# Side-chain swaps in a nanobody against a PaaI family thioesterase

The target is a PaaI family thioesterase from Cellvibrionales.

Target sequence: MMNPESFNKDDQDNLPGLLGIKVLEVGKSRLVAKLDVTRKHMAINGYLHAGSVISLADSSAGYGCMANLPEDATGFTTIEIKSNLLGTVTKGTVRCVASCIHSGRTTQIWECEVISEDSKKMLAKFSCTQLILYR

Starting nanobody, numbered sequentially along the chain: EVQLVESGGGLVQPGGSLRLSCTTSTSLFSLNTVGWYRQAPGKQRELVASINRSGSTAYADSMKGRFTISRDNARNTVFLEMNNLTTEDTAVYYCNAIRGEGSTTWFFYWGQGTQVTVSS

In silico complex, binder last:
């Protein structure tokens, strides 16, 4: 089973690392990650950029899928993402809980809830479809 | 498409050391992550250590301080140095590689494994 340290170290030189995304928990059909908001995460209007939120959720769902691949699978690809942006913040810690709501042989559907830790405000609901690849 | 060949396993006494090698059929620069996993009889396969393209490493908590992962880019080889081995380290050790393709696709490759047996 992959662990938070391996995800965080493996991606530290890539986009998740650039954004400071940290995996906190890896579970069966669930993954928790966080992002500590800095100025570089902001959009021009001074609020958390939608792309920062989407990157946190997409990374969380992708890591969740990686940790929960069927035994005989050889890979996966993301074929759809959708995000409803429901709120924002200017500071603090943002938490993402990714949950696998469907796991079939050829597809997995992951949903993410993105919440401000301080205010408990819902920032986004995210969904994606992963196509599971075999030889 | 990517082949991984493990070597260096064998029988060793408790307290001993082994160095495992994983040679890849492609440049290590084309692989996002190479790692070592192990599977003891009756147990699930577990991460031992991984190293990414830039050389950053990660270890399972129980292996920290005893095991070291490293890479030799010229030889397309990733090493696992295992020190102070105990009978609990007895397992088949597998090399794994992760390669991204395009912007959304990830492939996972496994070697055939090399047996490590720690016994007095």
């Amino acid at each position: 089973m992959m662990n938070p340290e391996s995800f965080n170290k493996d991606d530290q030189d890539n986009l998740p690392g650039l954004l400071g995304i940290k995996v906190l928990e890896v579970g069966k059909s669930r993954l928790v990650a966080k992002l500590d908001v800095t100025r570089k995460h902001m959009a021009i209007n001074g609020y958390l950029h939608a792309g920062s939120v989407i990157s946190l959720a997409d990374s969380s769902a992708g890591y969740g899928c990686m940790a929960n691949l069927p035994e005989d699978a050889t890979g996966f690809t993301t074929i759809e993402i959708k995000s409803n942006l429901l709120g924002t913040v200017t500071k603090g810690t943002v938490r993402c809980v990714a949950s696998c709501i469907h796991s079939g042989r050829t597809t997995q559907i992951w949903e993410c809830e993105v919440i401000s830790e301080d205010s408990k405000k819902m920032l986004a609901k995210f969904s994606c479809t992963q196509l599971i690849l075999y030889r | 498409e990517v082949q991984l060949v493990e070597s260096g396993g064998g029988l060793v006494q408790p307290g001993g050391s082994l160095r495992l090698s994983c040679t890849t059929s492609t440049s290590l620069f084309s692989l996002n992550t190479v790692g070592w996993y192990r599977q003891a009889p009756g147990k699930q396969r577990e991460l031992v250590a991984s190293i990414n393209r830039s050389g950053s490493t990660a270890y399972a908590d129980s292996m920290k301080g005893r095991f070291t992962i490293s890479r030799d880019n010229a030889r397309n080889t990733v090493f696992l140095e295992m020190n102070n081995l105990t009978t609990e380290d007895t397992a088949v050790y597998y090399c794994n590689a992760i390669r991204g393709e395009g912007s959304t696709t990830w492939f996972f490759y496994w070697g055939q494994g090399t047996q490590v047996t720690v016994s007095s």

All structures and binding outcomes here are computed predictions, not measurements.

## Trial 1. Ala58→Leu

Ala58→Leu in CDR2 reduces predicted target engagement relative to the starting design. Alanine rests against the target's helical residues Glu5, Ser6 and Lys9. The leucine variant has no reliable modelled pose, so its contacts cannot explain the loss, and alanine stays.

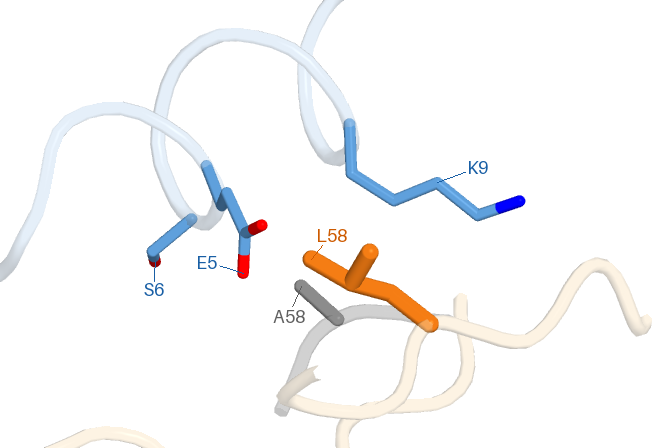
Ala58→Leu beside target Glu5, Ser6 and Lys9, with the old side chain gray, the new one orange and target residues blue. Here and below, any dashes link polar atoms that lie close in one sampled model; the description keeps to bonds found in a majority of the models.

## Trial 2. Phe29→Asp/Asn32→Asp

Predicted binding after Phe29→Asp/Asn32→Asp is on par with that of the starting design. Neither CDR1 position touches the target consistently, before or after. Changes elsewhere may offset each other: binder Asp61 gains a salt bridge to target Lys9, for example, while binder Ser54 loses its hydrogen bond to target Asp13. Neither swap is kept.

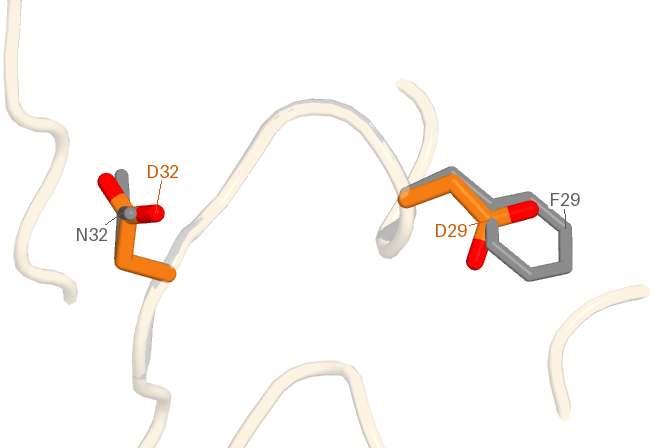
Phe29→Asp/Asn32→Asp, with the old binder laid onto the new pose and no target residue near enough to draw.

## Trial 3. Thr105→Ser

Thr105→Ser in CDR3 is predicted to reduce affinity. Threonine both hydrogen-bonds to and packs against Thr77 on a target strand, whereas the variant cannot be placed with confidence. Serine retains the hydroxyl but lacks the methyl group, which suggests that the branched shape matters. Threonine stays.

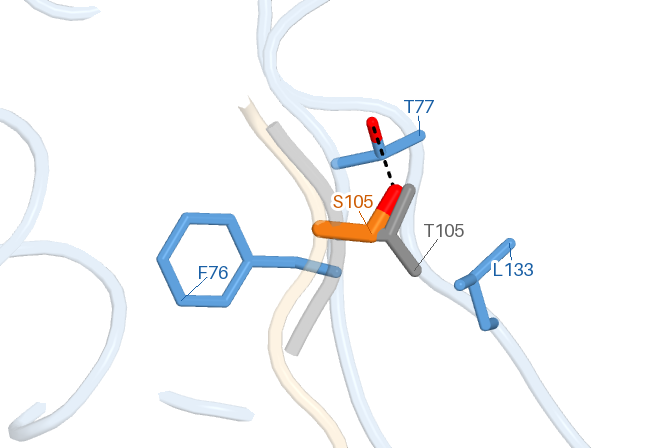
Thr105→Ser beside target Phe76, Thr77 and Leu133.

## Trial 4. Thr105→Arg

Against the starting design, Thr105→Arg loses on predicted affinity and is dropped. Again no dependable pose emerges. A long, charged side chain probably cannot reproduce threonine's close fit against target Thr77.

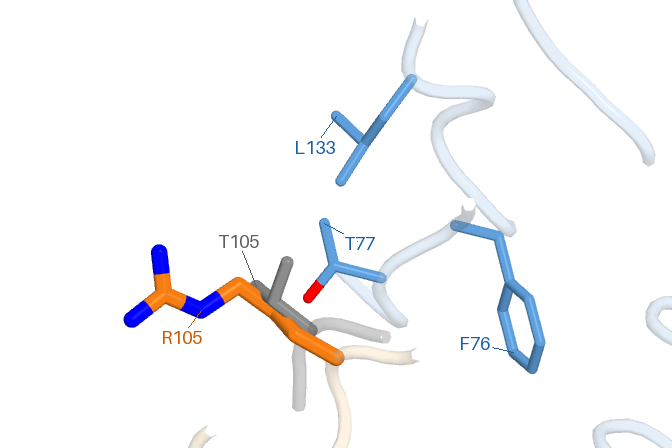
Thr105→Arg beside target Phe76, Thr77 and Leu133.

## Trial 5. Ala58→Tyr/Trp106→Tyr

When Ala58→Tyr/Trp106→Tyr is applied, binding is expected to strengthen, and this variant becomes the best design so far. In CDR2, Tyr58 keeps alanine's packing against target Glu5, Ser6 and Lys9 and adds a hydrogen bond to Asn3. In CDR3, Tyr106 preserves tryptophan's packing against target Met66 and Phe76, along with the backbone hydrogen bond to Phe76.

Elsewhere, binder Ser56 and Thr104 gain hydrogen bonds, and binder Asp61 no longer lies near the like-charged target Glu5. The bond to Asn3 is a plausible contributor, but neither swap is tested alone, so the credit belongs to the pair.

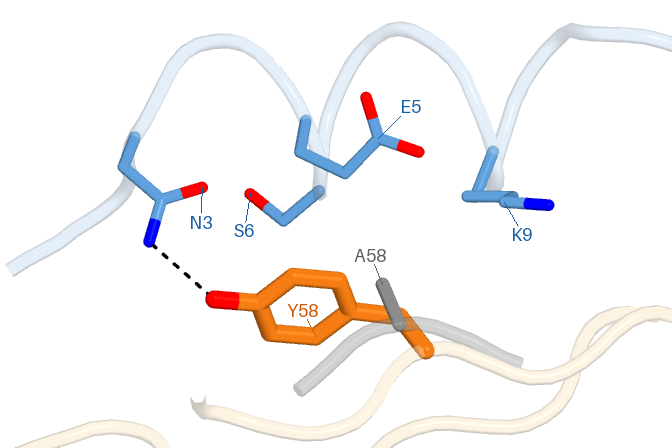
Ala58→Tyr beside target Asn3, Glu5, Ser6 and Lys9.

## Trial 6. Thr33→Ile

With Thr33→Ile in place, modelled binding is about the same as for the best design so far. Both side chains at this CDR1 position lie against target Asp10, suggesting that threonine's hydroxyl is dispensable. The swap is not carried forward.

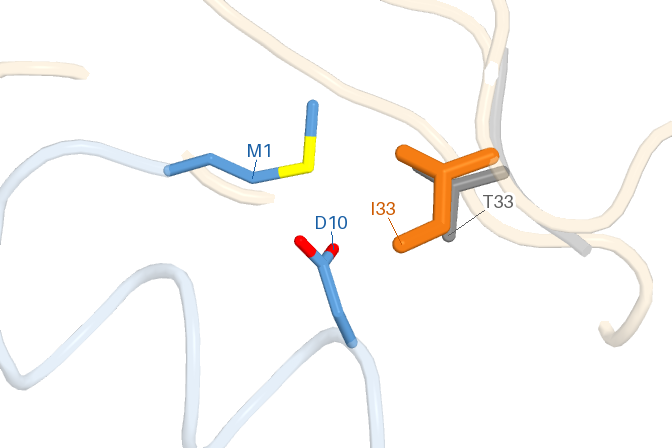
Thr33→Ile beside target Met1 and Asp10.

## Trial 7. Tyr109→Phe

Tyr109→Phe leaves predicted target engagement comparable to that of the best design so far. This CDR3 tyrosine only grazes target Arg135, and phenylalanine makes no lasting contact. The hydroxyl appears to contribute little here, and the design keeps tyrosine.

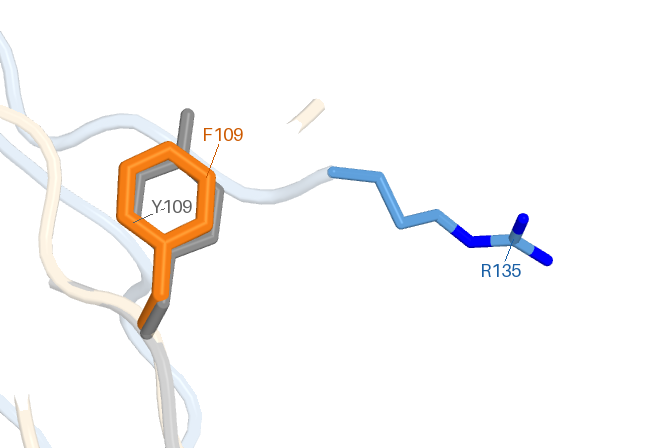
Tyr109→Phe beside target Arg135.

## Trial 8. Tyr106→Glu

Predicted binding after Tyr106→Glu is far worse than that of the best design so far. The tyrosine lies against target Met66 and Phe76, while the glutamate variant yields no trustworthy pose. Glutamate probably gives up aromatic packing and brings a charge to a nonpolar surface that cannot compensate for it. Tyrosine stays.

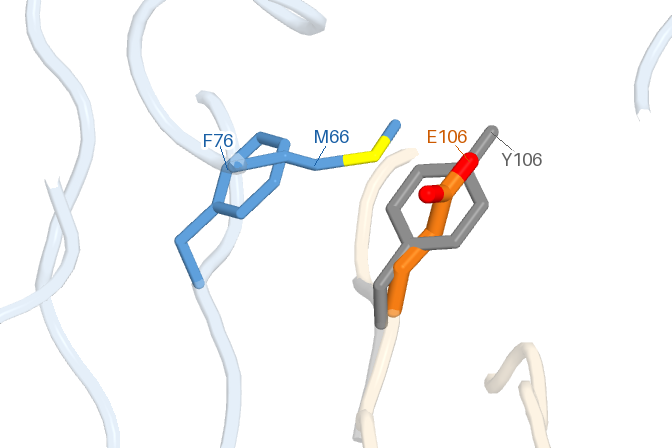
Tyr106→Glu beside target Met66 and Phe76.

## Trial 9. Thr33→Val

Thr33→Val is predicted to enhance affinity and is carried forward. Valine packs against target Asp10 just as threonine does, so the contacts do not explain the gain. Since the larger isoleucine only ties with threonine, the position may prefer a side chain that is both nonpolar and compact.

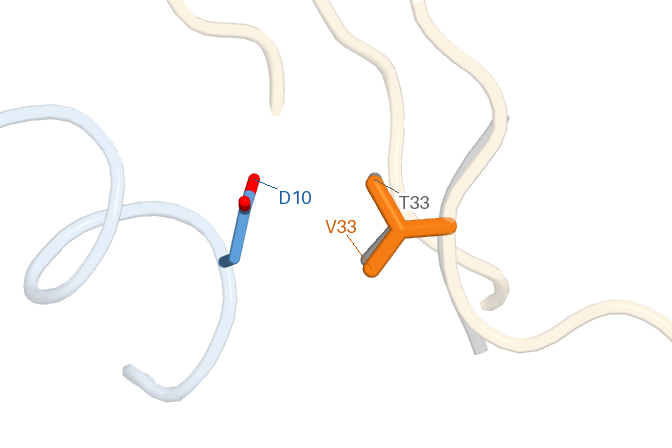
Thr33→Val beside target Asp10.

## Trial 10. Ser54→Asp

Against the best design so far, Ser54→Asp loses heavily on predicted affinity. This CDR2 serine sits against target Asp13, and the variant has no reliable placement. Repulsion between neighbouring carboxylates is a likely cause. Serine is retained.

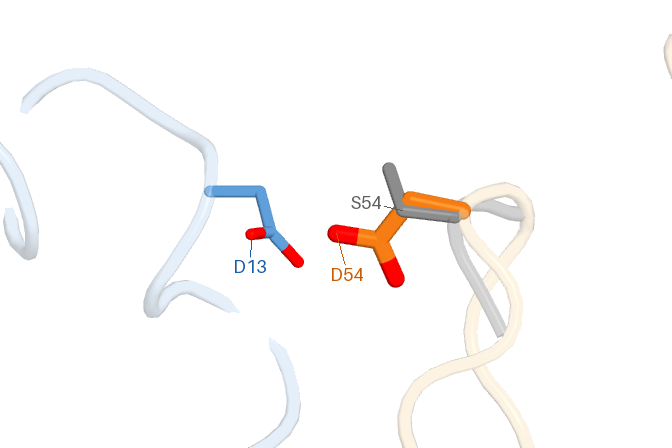
Ser54→Asp beside target Asp13, with the variant laid onto the earlier design's pose.

## Trial 11. Ser56→Glu

When Ser56→Glu is applied in CDR2, binding is expected to weaken. Serine hydrogen-bonds to target Gln12 and Asp13, whereas glutamate instead packs against target Lys9 and forms a salt bridge with it. Binder Asn52 also loses its hydrogen bond to Asp13, although binder Ser54 gains one. The new salt bridge apparently does not repay the disruption of this polar network, and the swap is dropped.

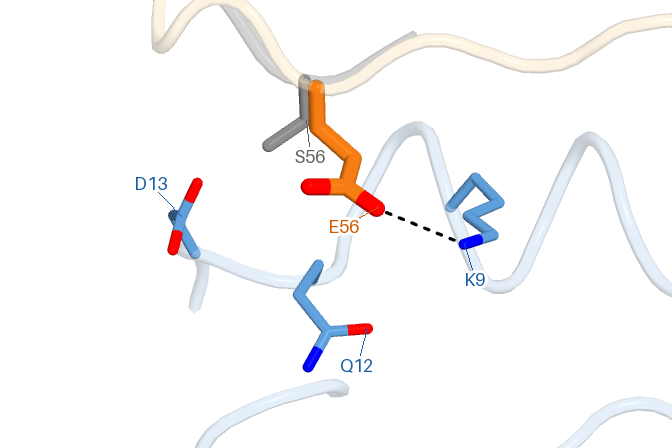
Ser56→Glu beside target Lys9, Gln12 and Asp13.

## Trial 12. Phe108→Leu

With Phe108→Leu in CDR3, modelled binding is weaker than for the best design so far. Phenylalanine covers target Leu69, Gly75 and Phe76. Leucine keeps the Leu69 contact and the backbone bond to target Thr74, and reaches Met66, but gives up Gly75 and Phe76. A flat ring seems to fit the strand better than a branched aliphatic group, and phenylalanine stays.

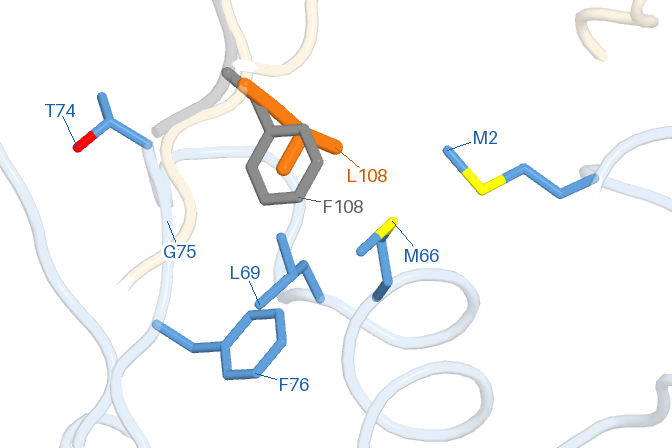
Phe108→Leu beside target Met2, Met66, Leu69, Thr74, Gly75 and Phe76.

## Trial 13. Phe107→Trp

Phe107→Trp greatly improves predicted target engagement and joins the best design so far. At this CDR3 position, phenylalanine packs only against target Leu133, while tryptophan also spans Thr74, Gly75 and Arg135. The backbone of binder Phe108 gains a hydrogen bond to Arg135, although binder Thr104 loses its backbone pairing with target Thr78. The wider surface covered by the indole ring probably accounts for the gain.

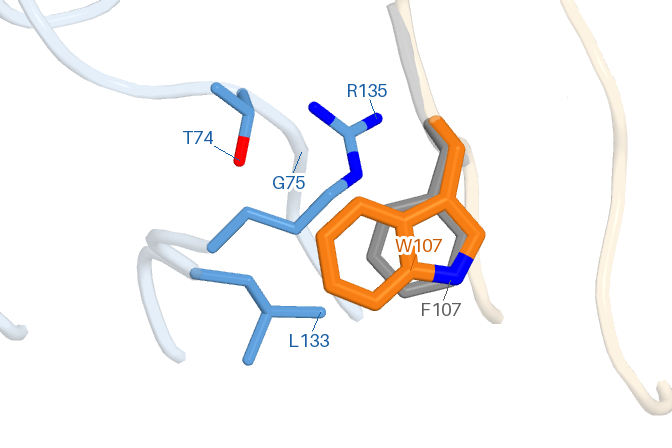
Phe107→Trp beside target Thr74, Gly75, Leu133 and Arg135.

## Trial 14. Trp107→Ser/Phe108→Leu

Predicted binding after Trp107→Ser/Phe108→Leu is far worse than that of the best design so far. Ser107 loses target Leu133 and Arg135 and merely brushes Thr74 and Gly75. Leu108 holds on to target Leu69 and the backbone bond to Thr74, but loses the strand packing and the bond to Arg135.

Removing adjacent rings probably strips away much of CDR3's contact surface. Leucine alone is already unfavorable in trial 12, so the loss cannot be assigned wholly to serine. Both swaps are discarded.

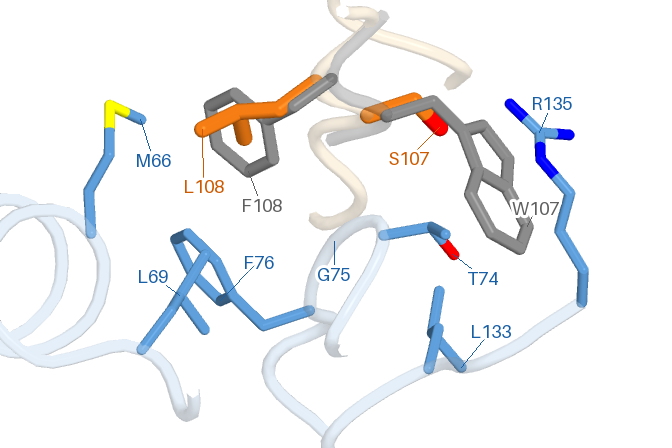
Trp107→Ser/Phe108→Leu beside target Met66, Leu69, Thr74, Gly75, Phe76, Leu133 and Arg135.

## Trial 15. Phe108→Tyr

Phe108→Tyr is computed to reduce affinity and is not kept. Tyrosine preserves the backbone hydrogen bonds and the packing against target Leu69, Thr74 and Phe76, but loses Gly75. The added hydroxyl may nudge the ring or be poorly accommodated in this largely nonpolar patch.

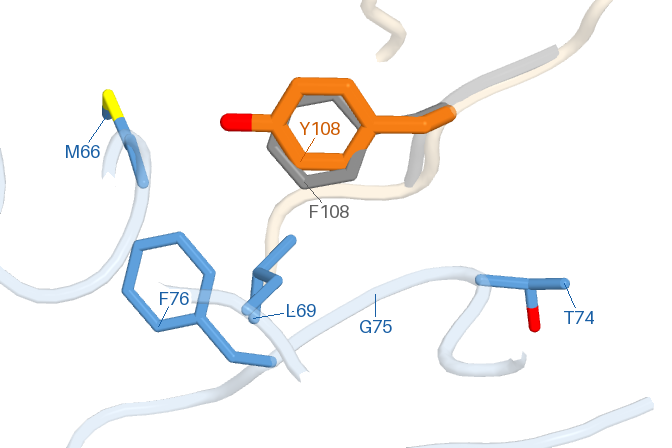
Phe108→Tyr beside target Met66, Leu69, Thr74, Gly75 and Phe76.

## Trial 16. Ser50→Asn/Asn52→Tyr

Against the best design so far, Ser50→Asn/Asn52→Tyr loses on predicted affinity by a wide margin. In CDR2, Ser50 hydrogen-bonds to target Asp10, which Asn50 hardly reaches. Asn52 bonds to target Asp13 and the Asp10 backbone, whereas Tyr52 packs against Lys9 and Asp10 and hydrogen-bonds only to Asp10.

Binder Val33, Ser54 and Ser56 also lose contacts, suggesting that the added bulk disturbs a closely fitted network. The effects of the two swaps cannot be separated, and neither is kept.

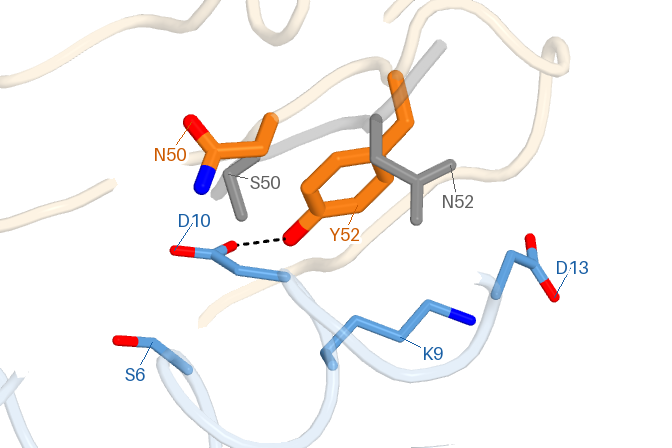
Ser50→Asn/Asn52→Tyr beside target Ser6, Lys9, Asp10 and Asp13.

## Trial 17. Tyr58→Arg

When Tyr58→Arg is applied, binding is expected to weaken sharply. The pose shifts, and tyrosine's contacts with target Asn3, Glu5, Ser6 and Lys9 give way to packing against Gln12 and Asp13 and a salt bridge with Asp13. New framework contacts form, but binder Val33 and Asn52 lose contacts with target Asp10, and binder Glu1 loses its salt bridge to target Arg135. The new charge pair seems to come at the expense of the overall fit, and tyrosine stays.

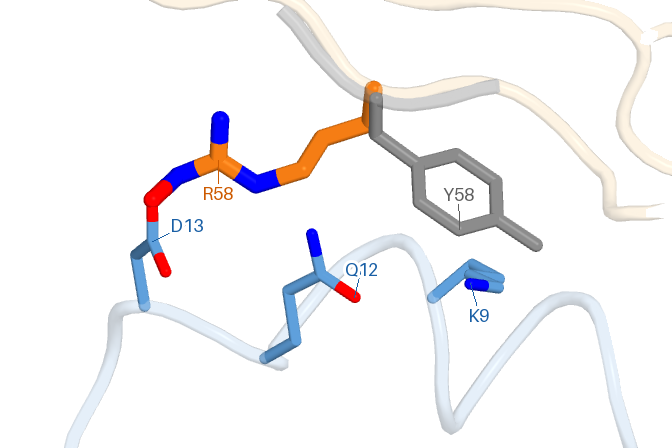
Tyr58→Arg beside target Lys9, Gln12 and Asp13, with the old binder laid onto the new pose.

## Trial 18. Thr105→Asn

With Thr105→Asn in place, modelled binding is much weaker than for the best design so far. Asparagine lies against target Leu133 and gives up both the hydrogen bond and the packing with Thr77. Together with the serine and arginine results, this suggests that polarity is insufficient without threonine's shape. The swap is dropped.

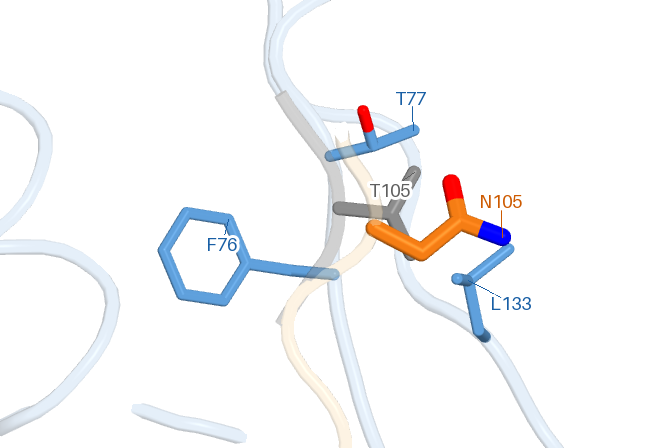
Thr105→Asn beside target Phe76, Thr77 and Leu133.

## The final design and what the target wants

The best design overall comes from trial 13 and carries Thr33→Val/Ala58→Tyr/Trp106→Tyr/Phe107→Trp. It is predicted to bind far better than the starting nanobody, and its interface is modelled with confidence.

Final sequence: EVQLVESGGGLVQPGGSLRLSCTTSTSLFSLNVVGWYRQAPGKQRELVASINRSGSTYYADSMKGRFTISRDNARNTVFLEMNNLTTEDTAVYYCNAIRGEGSTTYWFYWGQGTQVTVSS

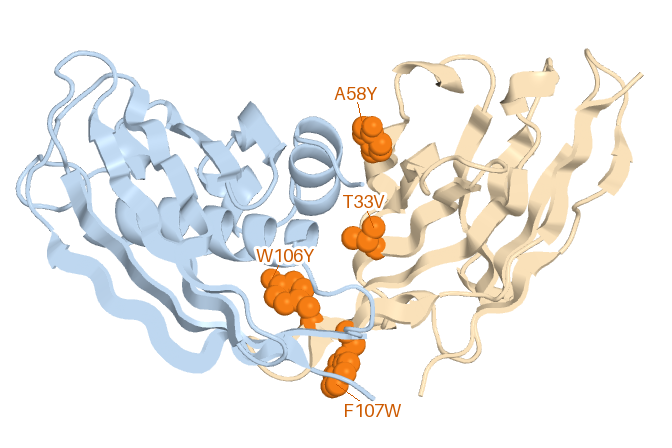
The whole final complex, with the target pale blue, the binder pale orange and side chains that differ from the start as orange spheres.

The predictions favor a CDR3 that hydrogen-bonds along the target strand from Thr74 to Thr78 and covers the surrounding surface with aromatic rings. In the binder, this means tyrosine or tryptophan at 106, tryptophan at 107 and phenylalanine at 108, with Thr104 and Thr105 holding target Thr77. Against the target's N-terminal helix and its flanking loops, they favor compact Val33 and the small polar residues Ser50, Asn52, Ser54 and Ser56, which engage target Asp10, Gln12 and Asp13. Binder Tyr58, favored together with Tyr106, lies along the helix and reaches target Asn3.

The predictions disfavor acidic side chains at binder positions 54, 56 and 106, leucine or arginine at 58, and the joint enlargement of 50 and 52. They also disfavor leucine or tyrosine at 108 and every tested replacement of Thr105. Broader aromatic packing that preserves the polar network is expected to serve this target better than new salt bridges that displace it.